The target was a cold-shock DNA-binding domain protein.

Target sequence (residues named without a prefix): MFKNTVLKMGRVKWYDQAEGYGVISPVDGSDEIYVSRRAIANTKNKSLNEGQNVEFSIYRSSHGLSAADVIAF

Starting antibody Fv (heavy chain H: and light chain L:, each numbered sequentially): VH: EVQLVQSGAEVKKPGSSVKVSCKASGYTFSSYRMSWVRQAPGQGLEWMGEIIPFYDITYYAQKFQGRVTITADESTSTAYMELSSLRSEDTAVYYCARFDVSEFSFDYWGQGTLVTVSS VL: NFMLTQPHSVSESPGKTVTISCTRSSGSFSRLGVQWYQQRPGSAPTTVIYRGNKRPSGVPDRFSGSIDSSSNSASLTISGLKTEDEADYYCQSLDISVYRHVFGGGTKLTVL

Folding the sequences together gives this model.
């Protein structure tokens, strides 16, 4: 398992606070990507809101792709 | 206006391979994932694998690991599924289906390609 | 790794309500993690419910989805049944931890 360290920019398409996951739309035209609460780096409540701009990296493994080190701003 | 158009039906002998194409139109091909799902006669839907064209990353169902190869050609907006070492139980309709990550759903499906494996 | 189990068939009269179940064998359903597809004979599947309870454009509001966490099952409910609703119905979930799409075995709905 390894993490892609290239940073990407995106926008939160939706995030469900109760379930603790959502989806980010990358600005580079790549497919939308799953984000979990554990991946959120910079908020005390580890939550995101629809429309927030984020910086993130890709976590790829044999189990799929997800966002990592997500920083909302 | 999203369309997925698959190649025509095929009759194959046991031990051979088949390659089914799925041409996409009406959307940005590299922005969505593409899965292959098959359905044997009278049976349910069975997921085979998926490609993420932007990254050229594929995931395969464990059952098909080693026999299936899924590829994509971004310049023609076409996905391919090749199944090798065919057996009679591989007789099925093979679908391509676009996966929308934000919906967690297959929102558009190809028309299906019947592959018949017989001697 | 989990499986999704559906009844093989259900039937009900026009105008009535039917519920089709989808039971997850291990782990908990996320309330956003189940999709439902309708497949008429000779046709590709089409989505009728996604993310637990949402309808795509063009799907009538008599189709609804729900999740019961106490029984670890999801349900597709079709009210005001019409003969055109006669089809096979499949539930599906994405297993993000192993990255695979899981389909239920399918349910044949007969409208009598």
């Amino acid at each position: 398992m390894f993490k892609n360290t290239v940073l990407k920019m995106g926008r939160v398409k939706w995030y469900d606070q109760a379930e603790g996951y959502g989806v980010i739309s990358p600005v580079d035209g790549s497919d939308e990507i799953y984000v979990s609460r554990r991946a959120i780096a910079n908020t005390k409540n580890k939550s995101l809101n629809e429309g927030q701009n984020v910086e993130f990296s890709i976590y790829r493994s044999s189990h799929g792709l997800s966002a990592a080190d997500v920083i909302a701003f | 206006e999203v369309q997925l158009v698959q190649s025509g039906a095929e009759v194959k002998k046991p031990g051979s391979s088949v390659k089914v194409s799925c041409k996409a139109s009406g959307y940005t091909f590299s922005s969505y994932r593409m899965s292959w799902v098959r359905q044997a006669p009278g049976q349910g839907l069975e997921w085979m694998g998926e490609i993420i064209p932007f990254y050229d990353i594929t995931y395969y169902a464990q059952k098909f690991q080693g026999r299936v190869t899924i590829t994509a050609d971004e310049s023609t907006s076409t996905a391919y599924m090749e199944l090798s070492s065919l057996r009679s139980e591989d007789t099925a309709v093979y679908y391509c289906a676009r996966f929308d990550v934000s919906e967690f759903s297959f929102d558009y499906w190809g028309q299906g390609t019947l592959v018949t494996v017989s001697s | 790794n989990f499986m999704l189990t559906q009844p093989h068939s259900v039937s009900e009269s026009p105008g009535k309500t039917v519920t089709i179940s989808c039971t997850r064998s291990s782990g908990s359903f996320s309330r956003l993690g189940v999709q439902w597809y309708q497949q008429r004979p000779g046709s590709a599947p089409t989505t009728v419910i996604y993310r637990g309870n949402k309808r795509p454009s063009g799907v009538p509001d008599r189709f609804s989805g729900s999740i019961d966490s106490s029984s670890n099952s999801a349900s597709l409910t079709i009210s005001g049944l019409k003969t055109e609703d006669e089809a096979d119905y499949y539930c599906q979930s994405l297993d993000i931890s192993v990255y695979r799409h899981v389909f239920g075995g399918g349910t044949k709905l007969t409208v009598l």

The structures, and whether each mutation raised or lowered binding, were computational predictions that no experiment checked.

## Mutant 1: H:R33K

H:Arg33 in CDR-H1 formed a salt bridge with the target's Asp31. When it became lysine, computed binding went down, and the starting design remained the baseline. The mutant could not be placed confidently on the target. Since lysine kept the charge, the reach or forked guanidinium group of arginine probably mattered.

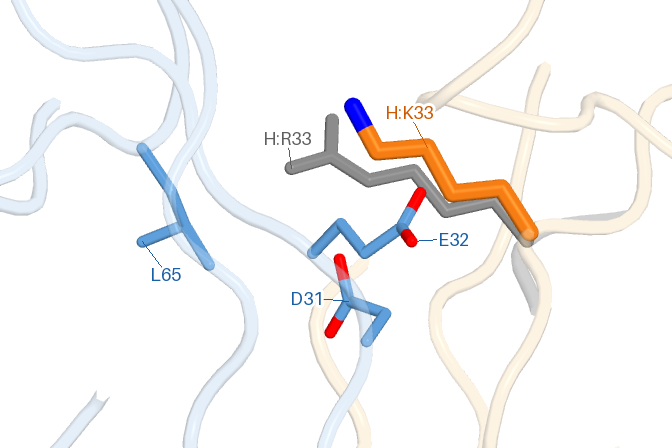
H:R33K laid onto the baseline pose, with the old side chain in gray, the new one in orange and target Asp31, Glu32 and Leu65 in blue. Throughout, dashed lines are the polar contacts of just the one model drawn; the text counts only contacts that most of the models share.

## Mutant 2: H:S31G

Glycine replaced H:Ser31, a CDR-H1 residue hydrogen-bonded to the backbone of Gly29. Computed binding stayed about level, and the mutation was not kept. Glycine only grazed Gly29 and Asp31, so the lost bond seemed to be worth little, as is common when water can take its place.

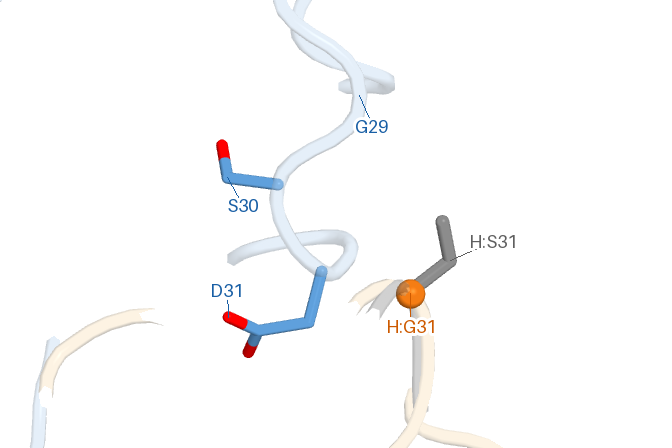
H:S31G beside target Gly29, Ser30 and Asp31.

## Mutant 3: H:Y59R

In CDR-H2, H:Tyr59 hydrogen-bonded to the backbones of Ser61 and Gly64 and lay against Gly64. With arginine there, computed binding went down, so tyrosine stayed. No reliable pose emerged, but a flexible, charged chain was probably a poor substitute for a rigid ring holding its hydroxyl against this target loop.

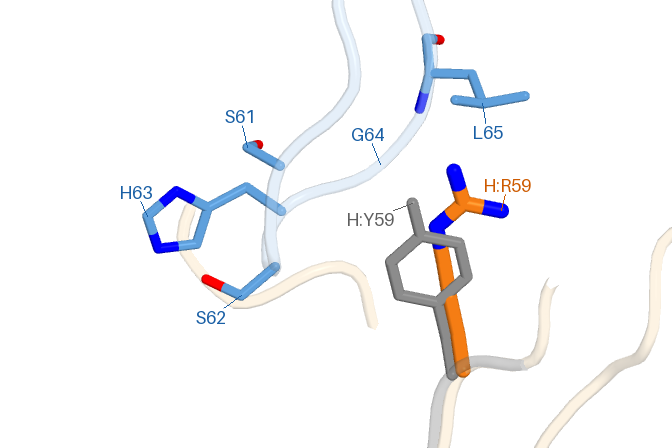
H:Y59R overlaid on the baseline pose, with target Ser61 through Leu65.

## Mutant 4: H:V101I

H:Val101 in CDR-H3 nestled against Val23, Glu32 and Ile33. Isoleucine added just one carbon, and computed binding went down, leaving valine in place. The new contacts were uncertain. One possibility is that the extra carbon, carried on a stiff beta-branched side chain, pointed where there was little room.

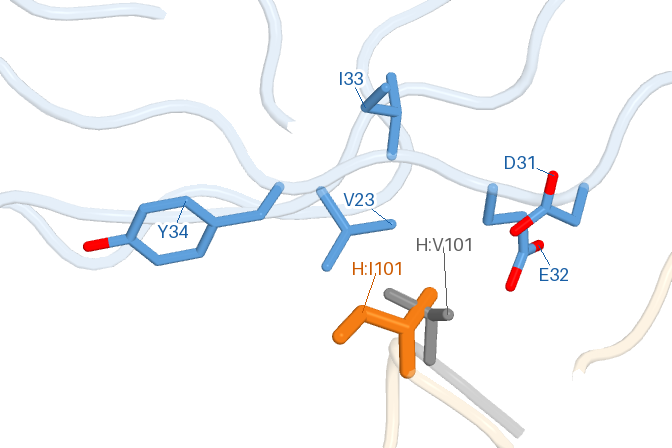
H:V101I among target Val23, Asp31, Glu32, Ile33 and Tyr34.

## Mutant 5: H:I52R

This mutation put arginine in place of H:Ile52, which made a hydrophobic contact from CDR-H2 to Leu65. Computed binding went down, and the baseline stood. The model settled on no dependable arrangement, though burying a charge against leucine would be expected to cost hydration with little in return.

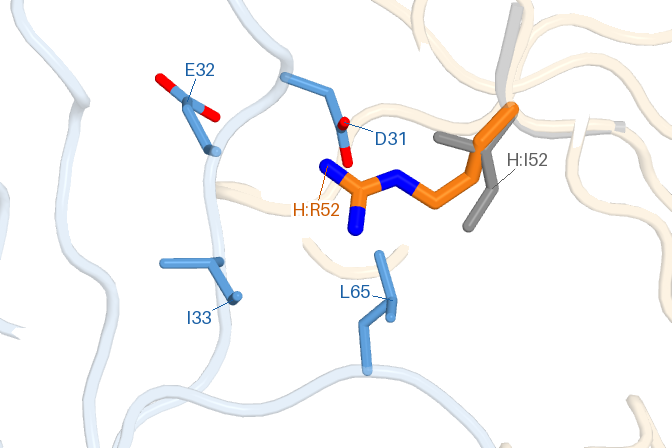
H:I52R superimposed on the baseline pose, near target Asp31, Glu32, Ile33 and Leu65.

## Mutant 6: H:F99Y

H:Phe99 in CDR-H3 had no consistent contact with the target. On its change to tyrosine, computed binding went up, and this mutant became the baseline. Tyrosine made no consistent contact either, and H:Val101 lost its packing against Ile33. The contacts did not explain the gain, which may have come indirectly through the shape of the loop.

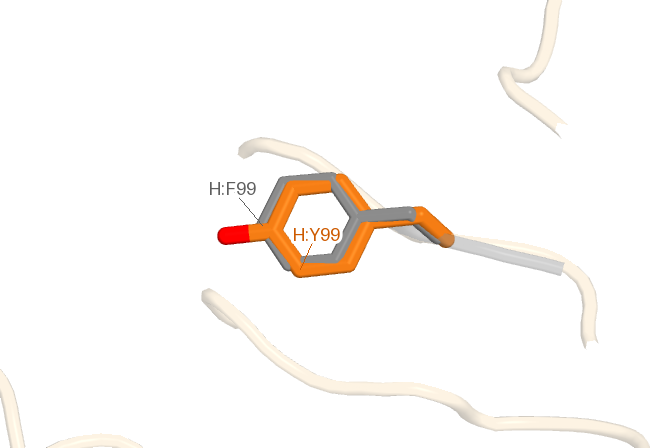
H:F99Y, with no target residue near enough to draw.

## Mutant 7: H:D100V

H:Asp100 in CDR-H3 held its negative charge close to that of Glu32. When valine took its place, computed binding went up sharply, and the mutation joined H:F99Y in the baseline.

Valine scarcely brushed Glu32, so the likely benefit was relief from repulsion more than any new packing of its own. Elsewhere, H:Val101 regained Ile33, while H:Tyr55 gained a hydrogen bond to target Ser30 and stopped packing against Lys8.

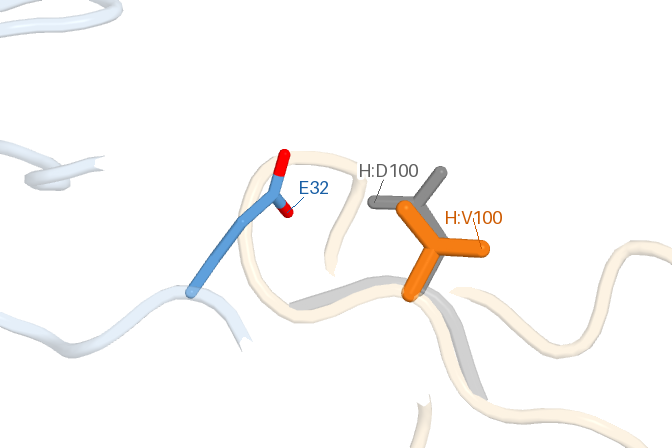
H:D100V next to target Glu32.

## Mutant 8: H:S102W

Tryptophan replaced H:Ser102 in CDR-H3. The serine sat against Lys13 and Val23, hydrogen-bonding to Glu32 through its hydroxyl and to Trp14 and Glu32 through its backbone. Computed binding went down steeply, and serine was retained. No trustworthy pose was found. The bulky indole probably could not fit where the binder's backbone ran so close to the target's strands.

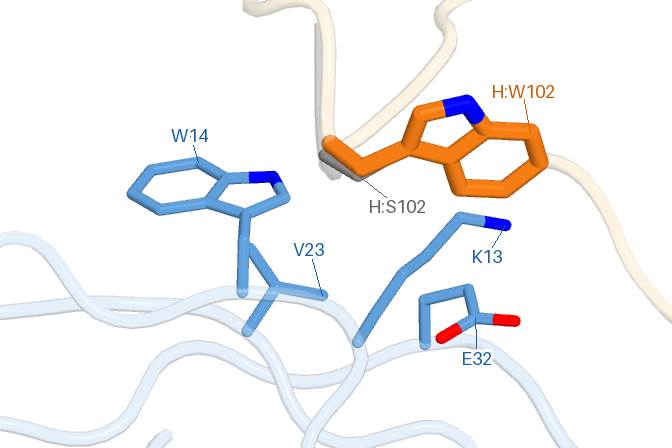
H:S102W with target Lys13, Trp14, Val23 and Glu32.

## Mutant 9: H:S102M

The same serine, with its close packing and hydrogen bonds, was changed to the flexible methionine. Again computed binding went far down, and the mutation was dropped. This complex was also too uncertain to read. Taken together, the two substitutions suggested a need for small size, the hydroxyl or both.

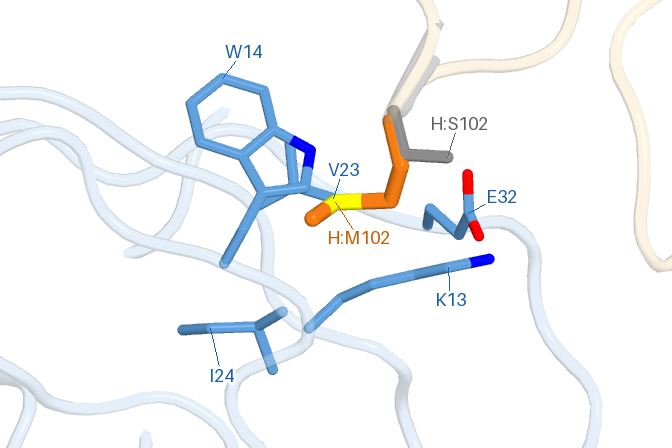
H:S102M laid onto the baseline pose, with target Lys13, Trp14, Val23, Ile24 and Glu32.

## Mutant 10: L:I96F

In the baseline, L:Ile96 of CDR-L3 made only a backbone hydrogen bond to His63. Phenylalanine sent computed binding up and was carried forward. It kept that bond and packed against Tyr34, a contact isoleucine had made in the starting design but no longer held. The larger aromatic side chain probably reached this strand tyrosine more securely.

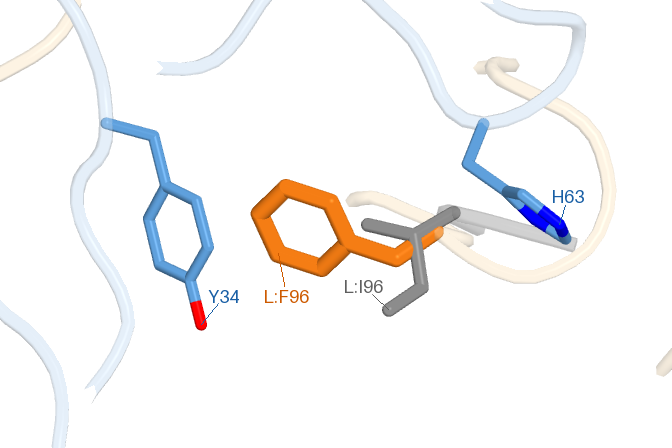
L:I96F beside target Tyr34 and His63.

## Mutant 11: H:V101L

H:Val101, resting on Val23, Glu32 and Ile33, was changed this time to leucine. Computed binding hardly moved, so valine stayed. Leucine kept those contacts, reached Tyr34 and made a backbone hydrogen bond to Glu32, while H:Arg33 gained a bond to the Glu32 backbone. These additions brought no evident benefit. Because leucine was tolerated and its isomer isoleucine was not, shape seemed to matter more than volume.

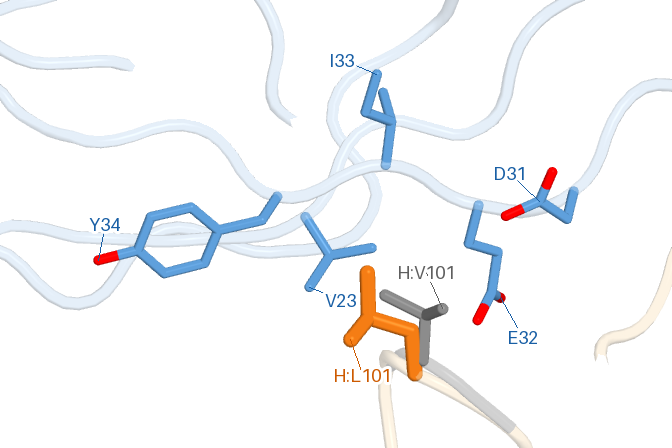
H:V101L among target Val23, Asp31, Glu32, Ile33 and Tyr34.

## Mutant 12: H:Y55R

H:Tyr55 in CDR-H2 hydrogen-bonded to target Lys8 and Ser30 and packed against Ser30, Ile58 and Leu65. Arginine drove computed binding down heavily and was rejected.

It retained the Ser30 bond and the Leu65 contact and formed a salt bridge with Asp31, but it lost Ile58 and brought positive charge near Lys8. Nearby, H:Arg33 bonded to the Glu32 backbone, H:Ile52 met Asp31 and H:Phe54 left Gly29. Repulsion and the loss of ring packing probably outweighed the new interactions.

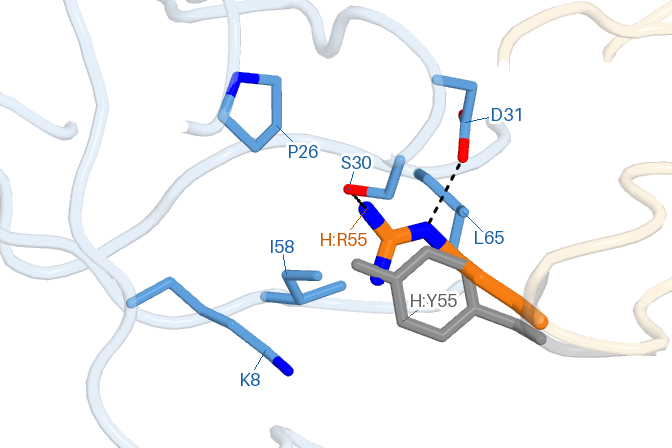
H:Y55R with target Lys8, Pro26, Ser30, Asp31, Ile58 and Leu65.

## Mutant 13: L:Y99S

L:Tyr99 in CDR-L3 covered His63 and Gly64 and shared a backbone-to-backbone hydrogen bond with Ser62. Shrinking it to serine brought computed binding down, and tyrosine was kept. Serine touched only His63. Although H:Ile57 gained Leu65, L:Ser97 lost its backbone bond to His63, H:Tyr55 lost Ile58 and H:Ser102 no longer packed against Lys13. The ring may have helped seat the whole Fv by steadying this target loop.

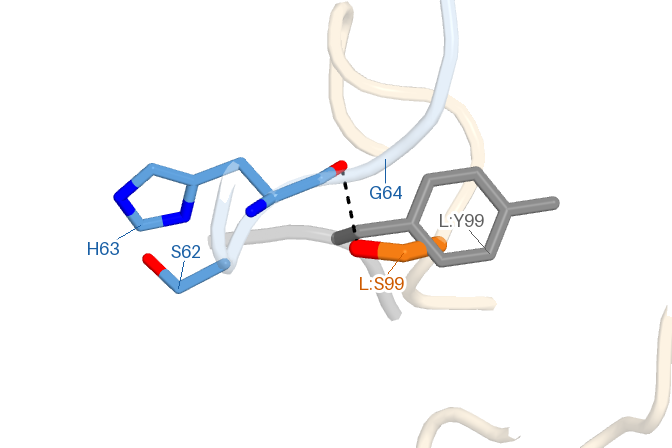
L:Y99S against target Ser62, His63 and Gly64.

## Mutant 14: H:S30Q

H:Ser30 in CDR-H1, which only skimmed target Gly29, Ser30 and Asp31, was lengthened to glutamine. Computed binding was essentially unchanged, and the baseline stood. Glutamine made similarly faint contact with Gly29 and Asp31, suggesting that this position was too peripheral to contribute much.

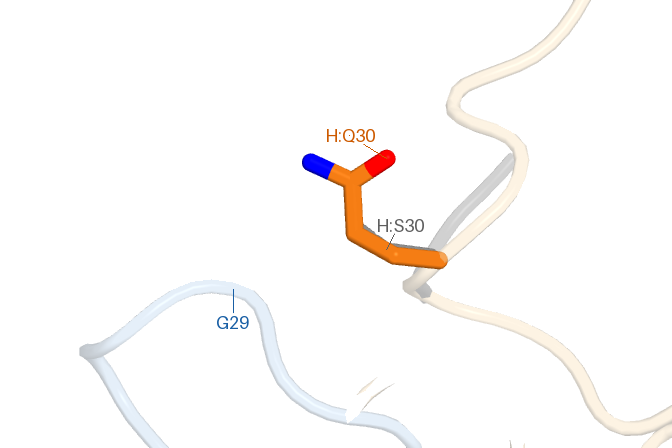
H:S30Q near target Gly29.

## Mutant 15: H:F104L

From CDR-H3, H:Phe104 leaned on the aromatic strand residues Trp14 and Tyr21. Leucine left computed binding about where it was and was not adopted. It packed against Tyr34 instead, and H:Ile57 picked up Leu65. The new hydrophobic contacts may have made up for the old ones.

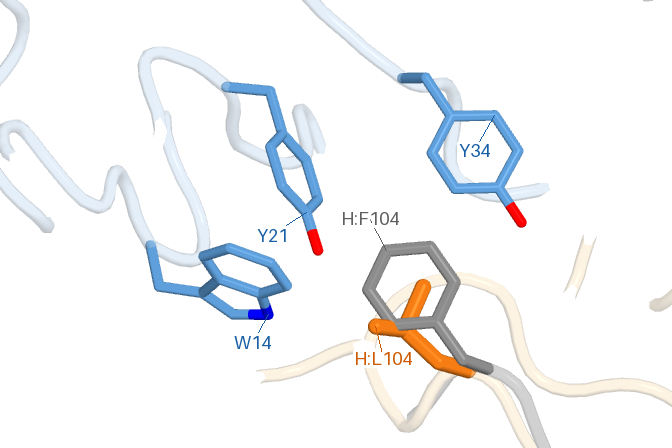
H:F104L with target Trp14, Tyr21 and Tyr34.

## Mutant 16: H:Y55T

Threonine, which also carries a hydroxyl, replaced H:Tyr55 at its site among target Lys8, Ser30, Ile58 and Leu65. Computed binding went down by a wide margin, so tyrosine remained. Threonine made no lasting contact and was apparently too short. Since this loss came without any added charge, the feature missed in both mutants at this position was probably the ring with its far-reaching hydroxyl.

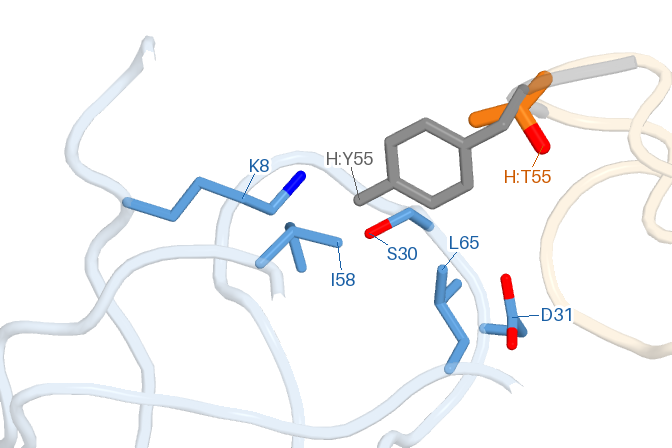
H:Y55T with target Lys8, Ser30, Asp31, Ile58 and Leu65.

## Mutant 17: L:R31S

L:Arg31 in CDR-L1 formed salt bridges with Asp16 and Glu19, and also met Glu19 through packing and a backbone hydrogen bond. With serine there, computed binding held roughly steady, and the baseline was unchanged. Serine kept the backbone bond and added a side-chain hydrogen bond to Glu19. The salt bridges may have offered little net gain, since charged groups must shed water to pair.

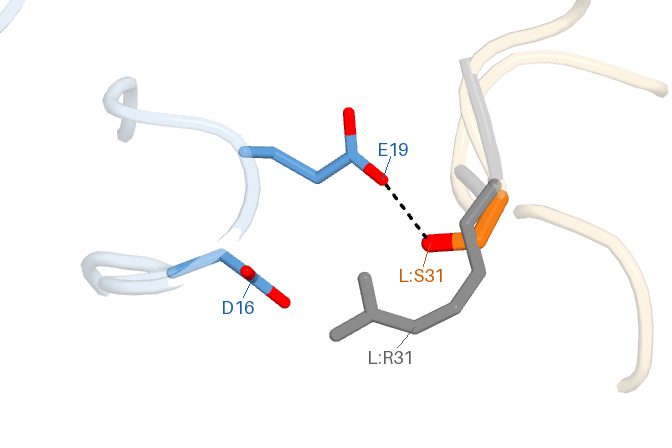
L:R31S beside target Asp16 and Glu19.

## Mutant 18: L:L32Q

Glutamine replaced L:Leu32, which lay in CDR-L1 against Trp14, Asp16, Glu19 and Tyr21. There was little change in computed binding, and leucine was kept. Glutamine still touched Trp14 and hydrogen-bonded to Asp16, while L:Ser30 lost its bond to Glu19. On this partly aromatic, partly acidic surface, the new polar contact may have offset the losses.

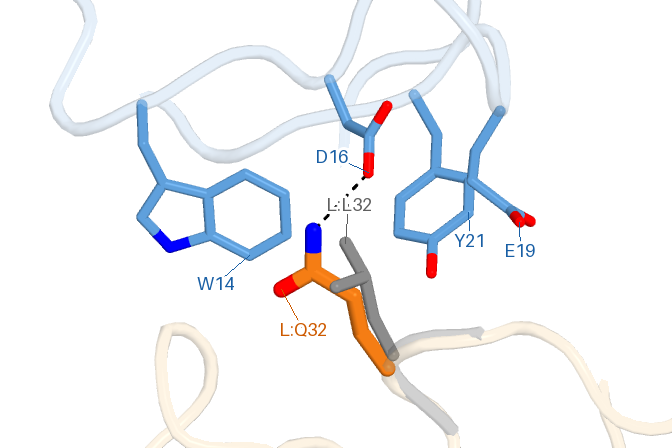
L:L32Q among target Trp14, Asp16, Glu19 and Tyr21.

## The final design and the target's preferences

The best design was mutant 10, carrying H:F99Y, H:D100V and L:I96F. Its computed binding was far above that of the start, and its interface was predicted with confidence.

Final sequence: VH: EVQLVQSGAEVKKPGSSVKVSCKASGYTFSSYRMSWVRQAPGQGLEWMGEIIPFYDITYYAQKFQGRVTITADESTSTAYMELSSLRSEDTAVYYCARYVVSEFSFDYWGQGTLVTVSS VL: NFMLTQPHSVSESPGKTVTISCTRSSGSFSRLGVQWYQQRPGSAPTTVIYRGNKRPSGVPDRFSGSIDSSSNSASLTISGLKTEDEADYYCQSLDFSVYRHVFGGGTKLTVL

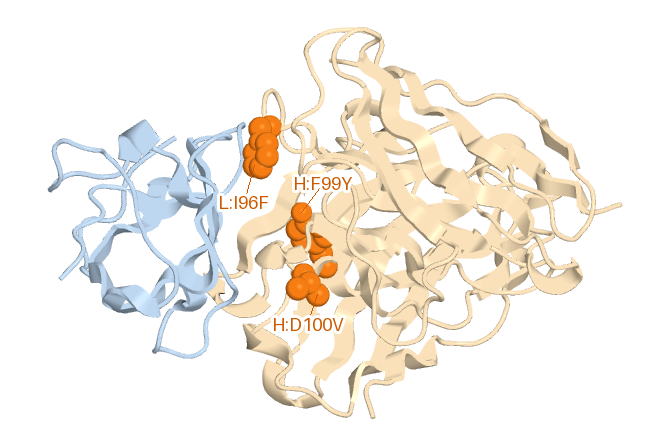
The whole final complex, with the target in pale blue, the binder in pale orange and side chains that differ from the start as orange spheres.

The predictions most strongly favored tyrosine at H:55, bridging target Lys8, Ser30, Ile58 and Leu65; a small serine at H:102, close against Lys13, Val23 and Glu32; and an uncharged valine over aspartate at H:100, beside Glu32. They also favored H:Arg33 opposite Asp31, hydrophobic H:Ile52 on Leu65, and valine or leucine at H:101. Aromatic side chains were preferred along the loop from Ser61 to Gly64, held by H:Tyr59 and L:Tyr99, and against Tyr34, met by L:Phe96. H:Tyr99 helped without any consistent target contact.

Positions H:30, H:31, H:104, L:31 and L:32 each tolerated the one substitution tried, even where salt bridges or packing were lost. The predictions disfavored like charges near Glu32 or Lys8, bulk at H:102, isoleucine at H:101, and trading the contacting tyrosines for short or charged side chains.